Design review of an antibody Fv against a Bacillales XkdX family protein

The starting Fv covered two helices of this XkdX family protein, the short loop between them and part of the C-terminal tail. That surface mixed charged side chains, mostly acidic, with hydrophobic patches and exposed backbone.

Target: MAETLRQRLVRGYAYSIFVDGMRTFSGTNDSYHQEIKQYAAENFTVEQLDNALAKGWITQREYDDTVALRITDPEDPAIIQV

Starting Fv: VH: QVQLVQSGAEVKKPGASVKVSCKAFGYTSTRVILHWVRQAPGQGLEWVGWIFTHKGKTKYAQKFQGRVTMTRDTSISTAYMELSRLRSDDTAVYYCARPSEEHRPGVLAVWGQGTMVTVSS VL: DIQMTQSPSSVSASVGDRVTIACRASQDISNNLNWYQQRPGKAPQLLIYAASSLESGVPSRFSGSGSGTDFTLTINSLQPEDFATYYCQQGKDQRLTFGGGTKLEIK

Backbone model:
């Protein structure tokens, strides 16, 4: 219902990292990393995730972890195994 | 322990094309930015371009635009670089290279062994 | 395109020496600077990424510093296996460029 302060921070971090490229995971407190990846997996398109990788805003592991959290998309059914 | 193994040396005449392969071994993502870099004998390293193996998006250095084509076949973990209208100054060792999991895509942590391409009349 | 100027182009040194190699970018690349070692007849190997982060398995005598446009690779107490060619490389703009290389030769 009402978004908590933590949830607002997670959403803000996710946009800054994956959409705007203004923040990095390494510059963000580790305790948020899993939630940021989960938010991005649930709320951003695979094209947005691919762009964040290609632009160098995230590392290969950060990208792979995030993609692995996505619900399978019929258009792009790739589930990356690690 | 990702390993990149490239196809063997090629000798070509001017005007021909060459297609070099780069096969990934070890467990790895099919969604990686794979780079191609060349080195003429006695010279430095020169970036040719990259391919994002997931969707096949590419970016080429301007000097190769129109002559290079990068493709991949994810079913066999293999990427390809084809260079057309070869000339003698294309003689070089061609490398594929990629990041490891902890790196940004522009970091070349894993390199193939190189493929010598010789262009001579 | 971002130009990378590397100096010196060659250096002679003895085992045990401390060597520095400089790399300058034509524009601000933040910390998007990597260093590679290439021994004769071999593929390059990553030494340093993100300007100062030591790649796993690389000896601690190698270090990198700098940010923005000016970067330095330092090799403390040279060993026989360090005589090779060194390259800097920027990864800021998706279009990679390399420095011209520095050949480190035994004196």
């Amino acid at each position: 219902m009402a978004e908590t302060l933590r949830q607002r921070l997670v959403r803000g971090y996710a946009y800054s990292i994956f959409v705007d490229g203004m923040r990095t995971f390494s510059g963000t407190n580790d305790s948020y990393h899993q939630e940021i990846k989960q938010y991005a997996a649930e709320n951003f398109t695979v094209e947005q995730l691919d762009n964040a990788l290609a632009k160098g805003w995230i590392t290969q592991r950060e990208y792979d972890d995030t993609v692995a959290l996505r619900i399978t998309d019929p258009e792009d059914p790739a589930i990356i195994q690690v | 322990q990702v390993q990149l193994v490239q196809s063997g040396a090629e000798v070509k005449k001017p005007g021909a094309s060459v297609k070099v392969s780069c096969k990934a071994f070890g467990y790895t993502s099919t969604r990686v930015i794979l780079h191609w870099v060349r080195q003429a004998p006695g010279q430095g390293l020169e970036w040719v371009g990259w391919i994002f193996t997931h969707k096949g998006k590419t970016k080429y250095a301007q000097k190769f635009q129109g002559r290079v084509t990068m493709t991949r076949d994810t079913s066999i973990s293999t990427a390809y670089m084809e260079l057309s209208r070869l000339r003698s100054d294309d003689t070089a060792v061609y490398y594929c290279a990629r990041p490891s999991e902890e790196h940004r895509p522009g970091v070349l942590a894993v390199w193939g062994q190189g493929t010598m391409v010789t262009v001579s009349s | 395109d971002i130009q990378m100027t590397q100096s010196p182009s060659s250096v002679s040194a003895s085992v045990g020496d401390r060597v520095t190699i400089a790399c300058r970018a034509s524009q601000d690349i933040s910390n998007n600077l990597n260093w590679y070692q290439q021994r004769p007849g071999k593929a390059p190997q990553l030494l340093i990424y993100a300007a100062s982060s030591l790649e796993s398995g690389v000896p601690s005598r190698f270090s990198g510093s700098g940010s923005g446009t000016d970067f330095t690779l330092t090799i403390n107490s040279l060993q026989p296996e360090d005589f090779a060619t060194y390259y800097c490389q920027q990864g800021k703009d998706q279009r990679l460029t390399f420095g011209g290389g520095t050949k480190l030769e035994i004196k």

All structures and binding effects described here were computed, and none was measured in a laboratory. Binder residues are marked HC (heavy chain) or LC (light chain), and unmarked residues belong to the target. Numbering is sequential along each chain. Each step applied its swaps to the template, the best design up to that point.

1. The first swaps were HC Y27E, HC R31Q and HC R104K. The tyrosine had touched Q81, HC R31 had contacted Q60, Y63, V67 and D76, and HC R104 had grazed the loop. Predicted affinity was essentially unaltered, so the template stayed. The glutamine lacked arginine's D76 salt bridge but hydrogen-bonded to Y63, the lysine rested on G56, and the glutamate found no partner. Gains and losses may have cancelled.

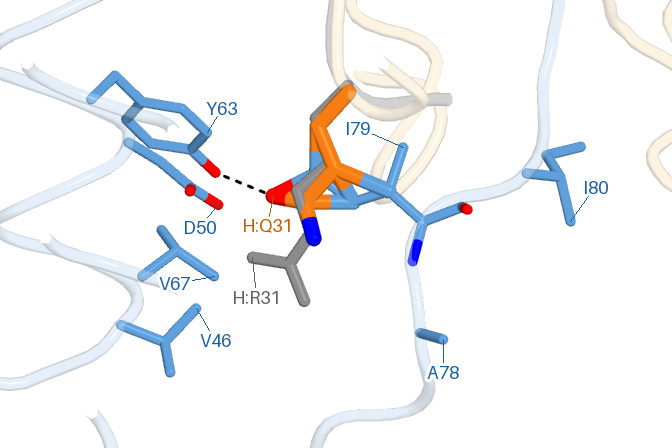
HC R31Q near target Y63 and V67, with the old side chain gray, the new one orange and target residues blue. Only one of the repeated predictions is pictured each time, with dashes for its possible hydrogen bonds; a bond that most other predictions lack is treated as absent in the text.

2. HC R31W, HC H54Y and HC P105V replaced the arginine and histidine that bonded to D76 and a proline lying against L53 and G56. Against the template, computed binding was far worse. The variant could not be placed reliably on the target, leaving no contacts to explain the loss.

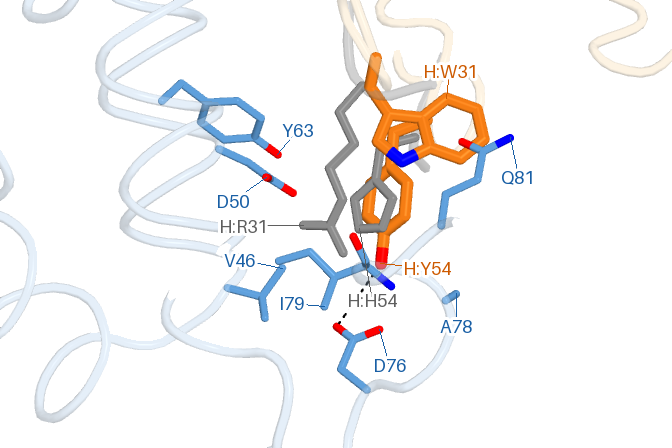
HC R31W and HC H54Y with target D50, Y63 and D76.

3. HC T28V, HC E102D and HC R104Y changed a threonine with no lasting contact, a glutamate that brushed T59 and the arginine grazing the loop. The modelled grip was far tighter, and this became the template. The tyrosine lay across G56, W57, I58 and T59, and the aspartate formed a salt bridge with R61. The valine's backbone paired with I80, while HC G26 and HC T30 also bonded to the tail. Fuller coverage of the loop plausibly helped, although no swap was isolated.

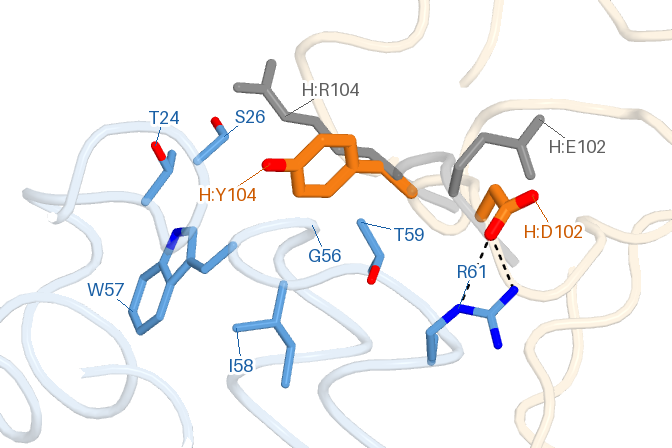
HC R104Y and HC E102D with target G56, W57, I58, T59 and R61.

4. This step combined HC K57N, HC P105A and LC Q94E. The lysine had lacked a partner, the proline had covered L53 and G56, and the glutamine had bonded to the A54 backbone and touched target K55. The swaps improved predicted binding and were carried forward. The glutamate paired with target K55, and the alanine made only light contact. Elsewhere, HC I33 reached L53 and HC K55 paired with D50, so better charge matching may have contributed.

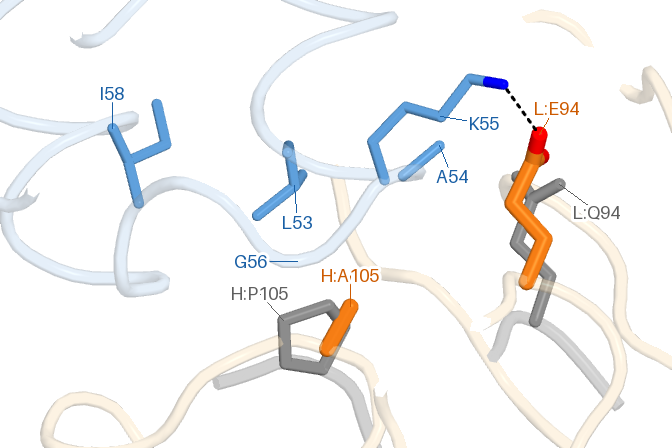
LC Q94E and HC P105A with target L53, A54, K55 and G56.

5. The binder was changed by HC S29R, HC F52V and HC E101D. The serine had skimmed Q60 and D64, the phenylalanine had leaned on D50, and the glutamate had held R61 by backbone and charge. A large predicted impairment followed. No trustworthy pose emerged, so the cause remained open.

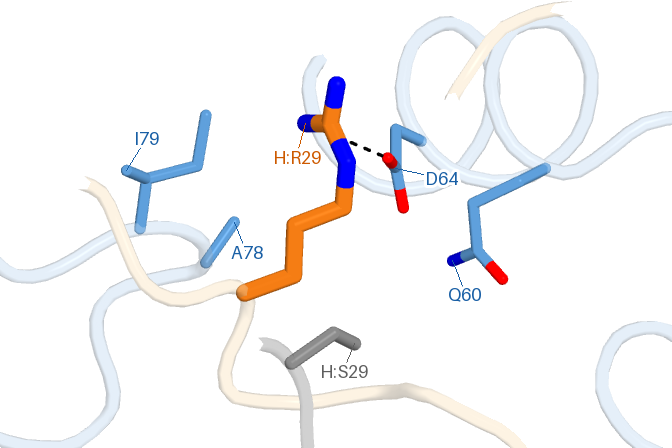
HC S29R with target Q60 and D64.

6. HC R31F, HC F52I and HC D102W replaced an arginine hydrogen-bonded to Q60 and Y63, the ring against D50 and the aspartate paired with R61. Incorporating them sharply reduced expected affinity. The pose shifted, with the phenylalanine on V67, the isoleucine against D50, L53 and Y63, and the tryptophan hardly reaching T59. Losing the Y63 hydrogen bond and the salt bridges from HC D102 and HC K55 probably outweighed the new contacts.

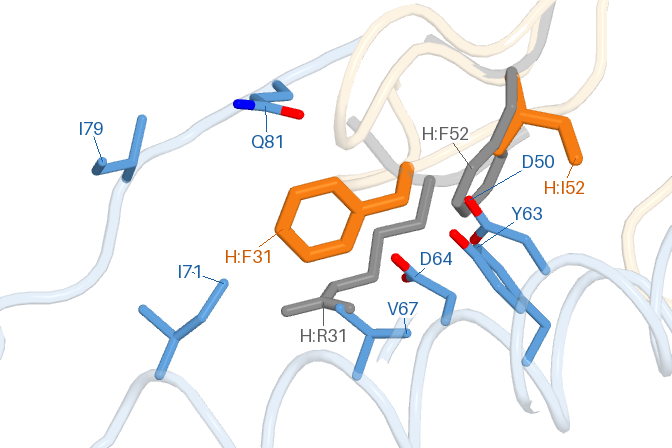
HC R31F and HC F52I with target D50, Y63, D64 and V67, the old binder overlaid on the new pose.

7. Next came HC R31I, HC K55H and LC E94Q, at residues that had engaged Y63, D50 and target K55 respectively. Compared with the template, the variant was predicted to bind far worse. In a shifted pose, the isoleucine touched Y63 without hydrogen-bonding to it, the histidine offered D50 only a hydrogen bond, and the glutamine merely rested on target K55. Weaker polar pairing was a likely cause.

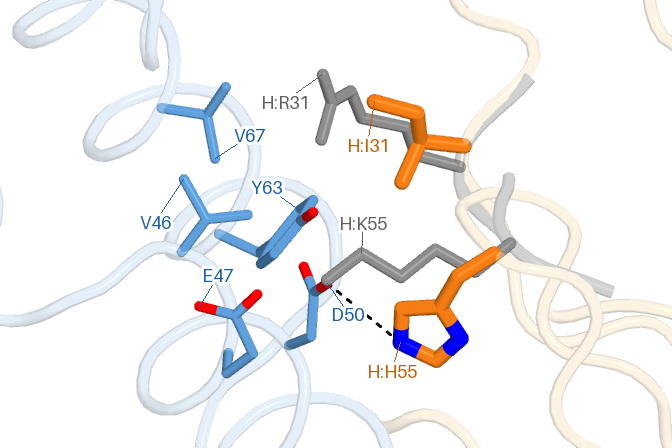
HC R31I and HC K55H with target E47, D50, Y63 and V67.

8. HC S100G and LC R95P altered a serine in faint contact with Q60 and an arginine with no stable partner on the target. The computed grip was tighter, and both swaps entered the template. Neither added a contact, and LC E94 lost its salt bridge to target K55. The contacts did not explain the gain, though glycine and proline can both change a loop's preferred shape.

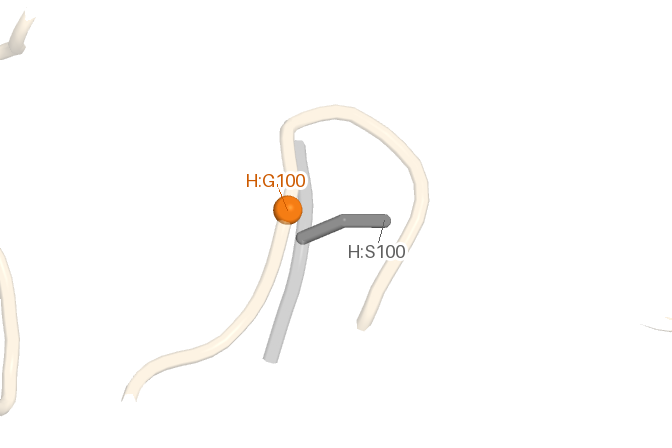
HC S100G, with no target residue near enough to draw.

9. HC V28T, HC H54Y and HC E101R replaced a valine by then out of steady contact, the histidine bonded to D76 and a glutamate whose backbone paired with R61. They did essentially nothing to predicted binding and were not kept. Both hydrogen bonds survived, the tyrosine added contact with A78, and the threonine brushed Q81. The arginine may have been tolerated beside the like charge of R61 because that bond ran through the backbone.

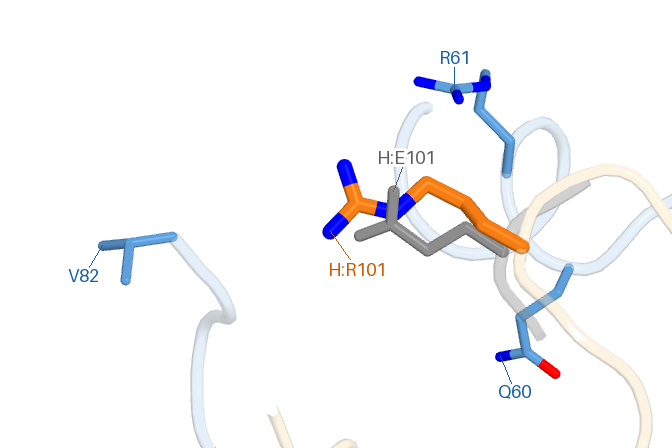
HC E101R with target Q60, R61 and V82.

10. The binder received HC H54N, HC K55Y and HC H103T. The old residues had bonded to D76, formed salt bridges with E47 and D50, and paired with the Q60 backbone, respectively. Modelled binding was severely impaired. The asparagine turned to D50, the tyrosine lay on V46, and the threonine kept the backbone bond. The lost links to the acidic residues seemed the likeliest cost.

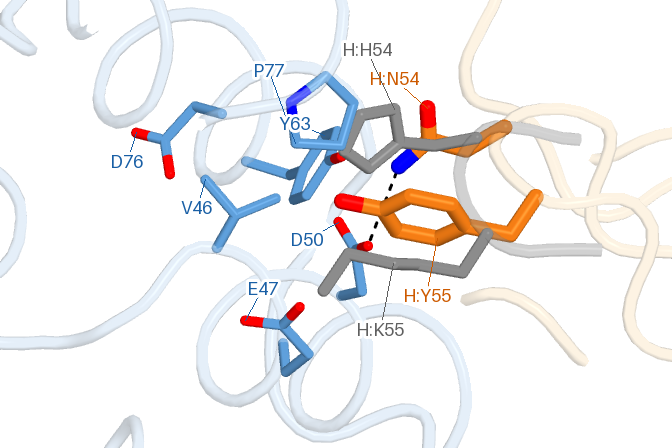
HC K55Y and HC H54N with target V46, E47, D50 and D76.

11. HC Y27F and HC K55R changed a tyrosine no longer in steady contact and the lysine bridging E47 and D50. Incorporating them left expected affinity about the same, and the template stood. The phenylalanine met Q81 and the arginine kept a salt bridge to D50, suggesting that either positive side chain could serve there.

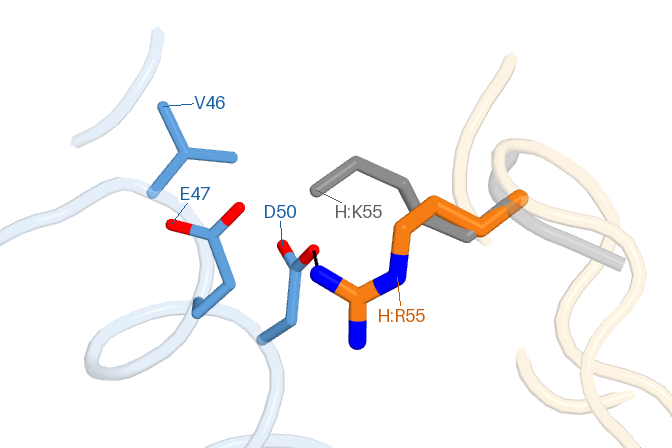
HC K55R with target V46, E47 and D50.

12. HC V32L and HC K55Y replaced a valine that grazed Q60 and the same bridging lysine. Relative to the template, predicted binding was far worse. The leucine still grazed Q60, the tyrosine only skimmed V46 and D50, and HC S29 lost its bond to D64. Although HC R31 picked up D50, the result again pointed to a need for the lysine's charge, without clearing the leucine.

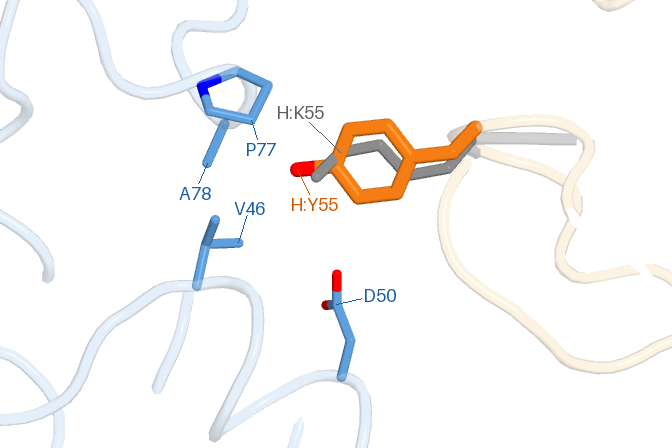
HC K55Y with target V46 and D50, the old binder overlaid on the new pose.

13. HC F52H and HC Y104R exchanged the ring against D50 and the ring spanning G56 through T59. The modelled grip was much looser. The histidine made only glancing contacts, and the arginine retained just G56. This fitted the idea that the target loop favored a broad, flat side chain, though either swap could have contributed.

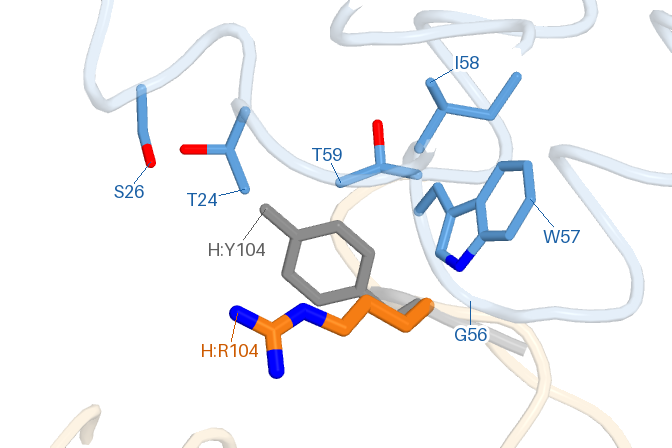
HC Y104R with target G56, W57, I58 and T59.

14. HC V32Q and HC H103K changed two neighbors of Q60, one touching it lightly and the other bonded backbone to backbone. They greatly reduced computed binding. Both contacts persisted and others appeared along the tail, but HC D102 lost its salt bridge with R61. The adjacent new positive charge may have disturbed that pairing.

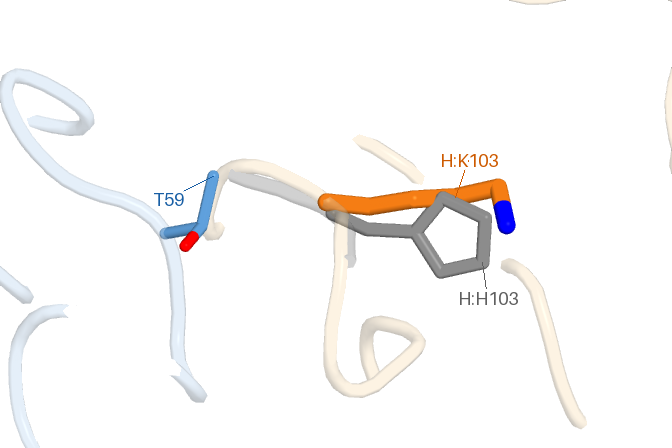
HC H103K with target T59.

15. The binder was changed by HC Y27F, HC Y104F and HC A105L, at the unpartnered tyrosine, the loop-covering tyrosine and an alanine that skimmed L53, A54 and G56. A large predicted impairment followed. The phenylalanines met Q81 and covered the loop respectively, but the leucine gained no firm contact and HC K55 lost D50. Since HC Y27F had been tolerated in step 11, the leucine's bulk or the missing hydroxyl of HC Y104 seemed more suspect.

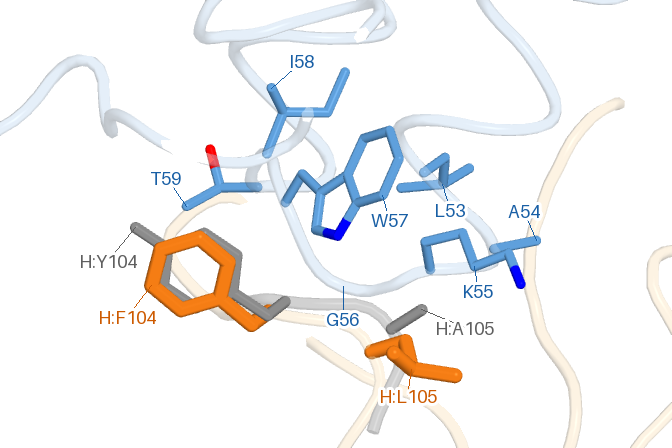
HC Y104F and HC A105L with target L53 through T59.

16. HC S29D and HC G100Y replaced a serine hydrogen-bonded to D64 and a glycine just touching Q60. Incorporating them lowered expected affinity steeply. The aspartate put negative charge beside D64, while the tyrosine gained no contact. Repulsion was a plausible cause, as was strain from a large residue in place of glycine.

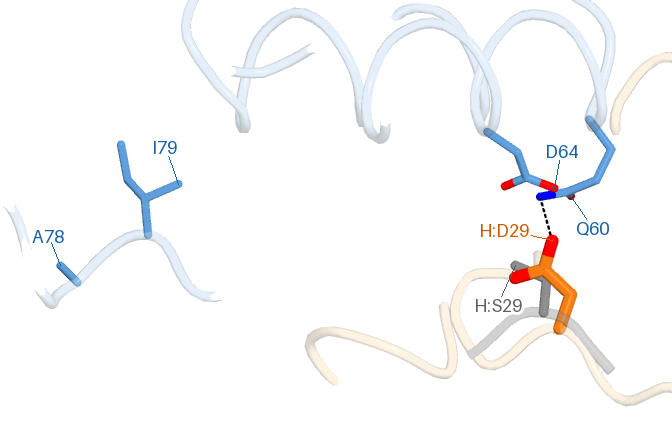
HC S29D with target Q60 and D64.

The best design was the template from step 8, predicted to bind far better than the start and with a confidently modelled interface. It carried HC T28V, HC K57N, HC S100G, HC E102D, HC R104Y, HC P105A, LC Q94E and LC R95P.

Final Fv: VH: QVQLVQSGAEVKKPGASVKVSCKAFGYVSTRVILHWVRQAPGQGLEWVGWIFTHKGNTKYAQKFQGRVTMTRDTSISTAYMELSRLRSDDTAVYYCARPGEDHYAGVLAVWGQGTMVTVSS VL: DIQMTQSPSSVSASVGDRVTIACRASQDISNNLNWYQQRPGKAPQLLIYAASSLESGVPSRFSGSGSGTDFTLTINSLQPEDFATYYCQQGKDEPLTFGGGTKLEIK

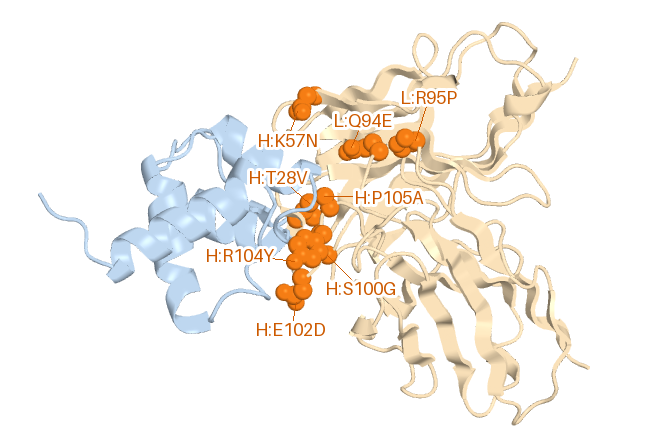
The final complex, with the target pale blue, the binder pale orange and side chains that differ from the start as orange spheres.

Because every step combined swaps, the preferences at single positions remained inferences. The predictions favored an interface carried by the heavy chain: aromatic HC Y104 across the target loop, acidic HC D102 against R61, and lysine or arginine at HC 55 facing D50. They also favored small, neutral HC S29 beside D64, a long polar side chain at HC 31 near Y63, and histidine or tyrosine at HC 54 bonding to D76. HC I33, HC W50 and HC F52 supplied packing around D50, L53 and A54, while HC E101 and HC H103 paired with the backbone of R61 and Q60.

The predictions disfavored combinations that removed the positive charge at HC 55, put a hydrophobic residue at HC 31, replaced HC F52, HC H103 or HC Y104, or set an acid at HC 29. At HC 100 and HC 105, they favored keeping the residues small.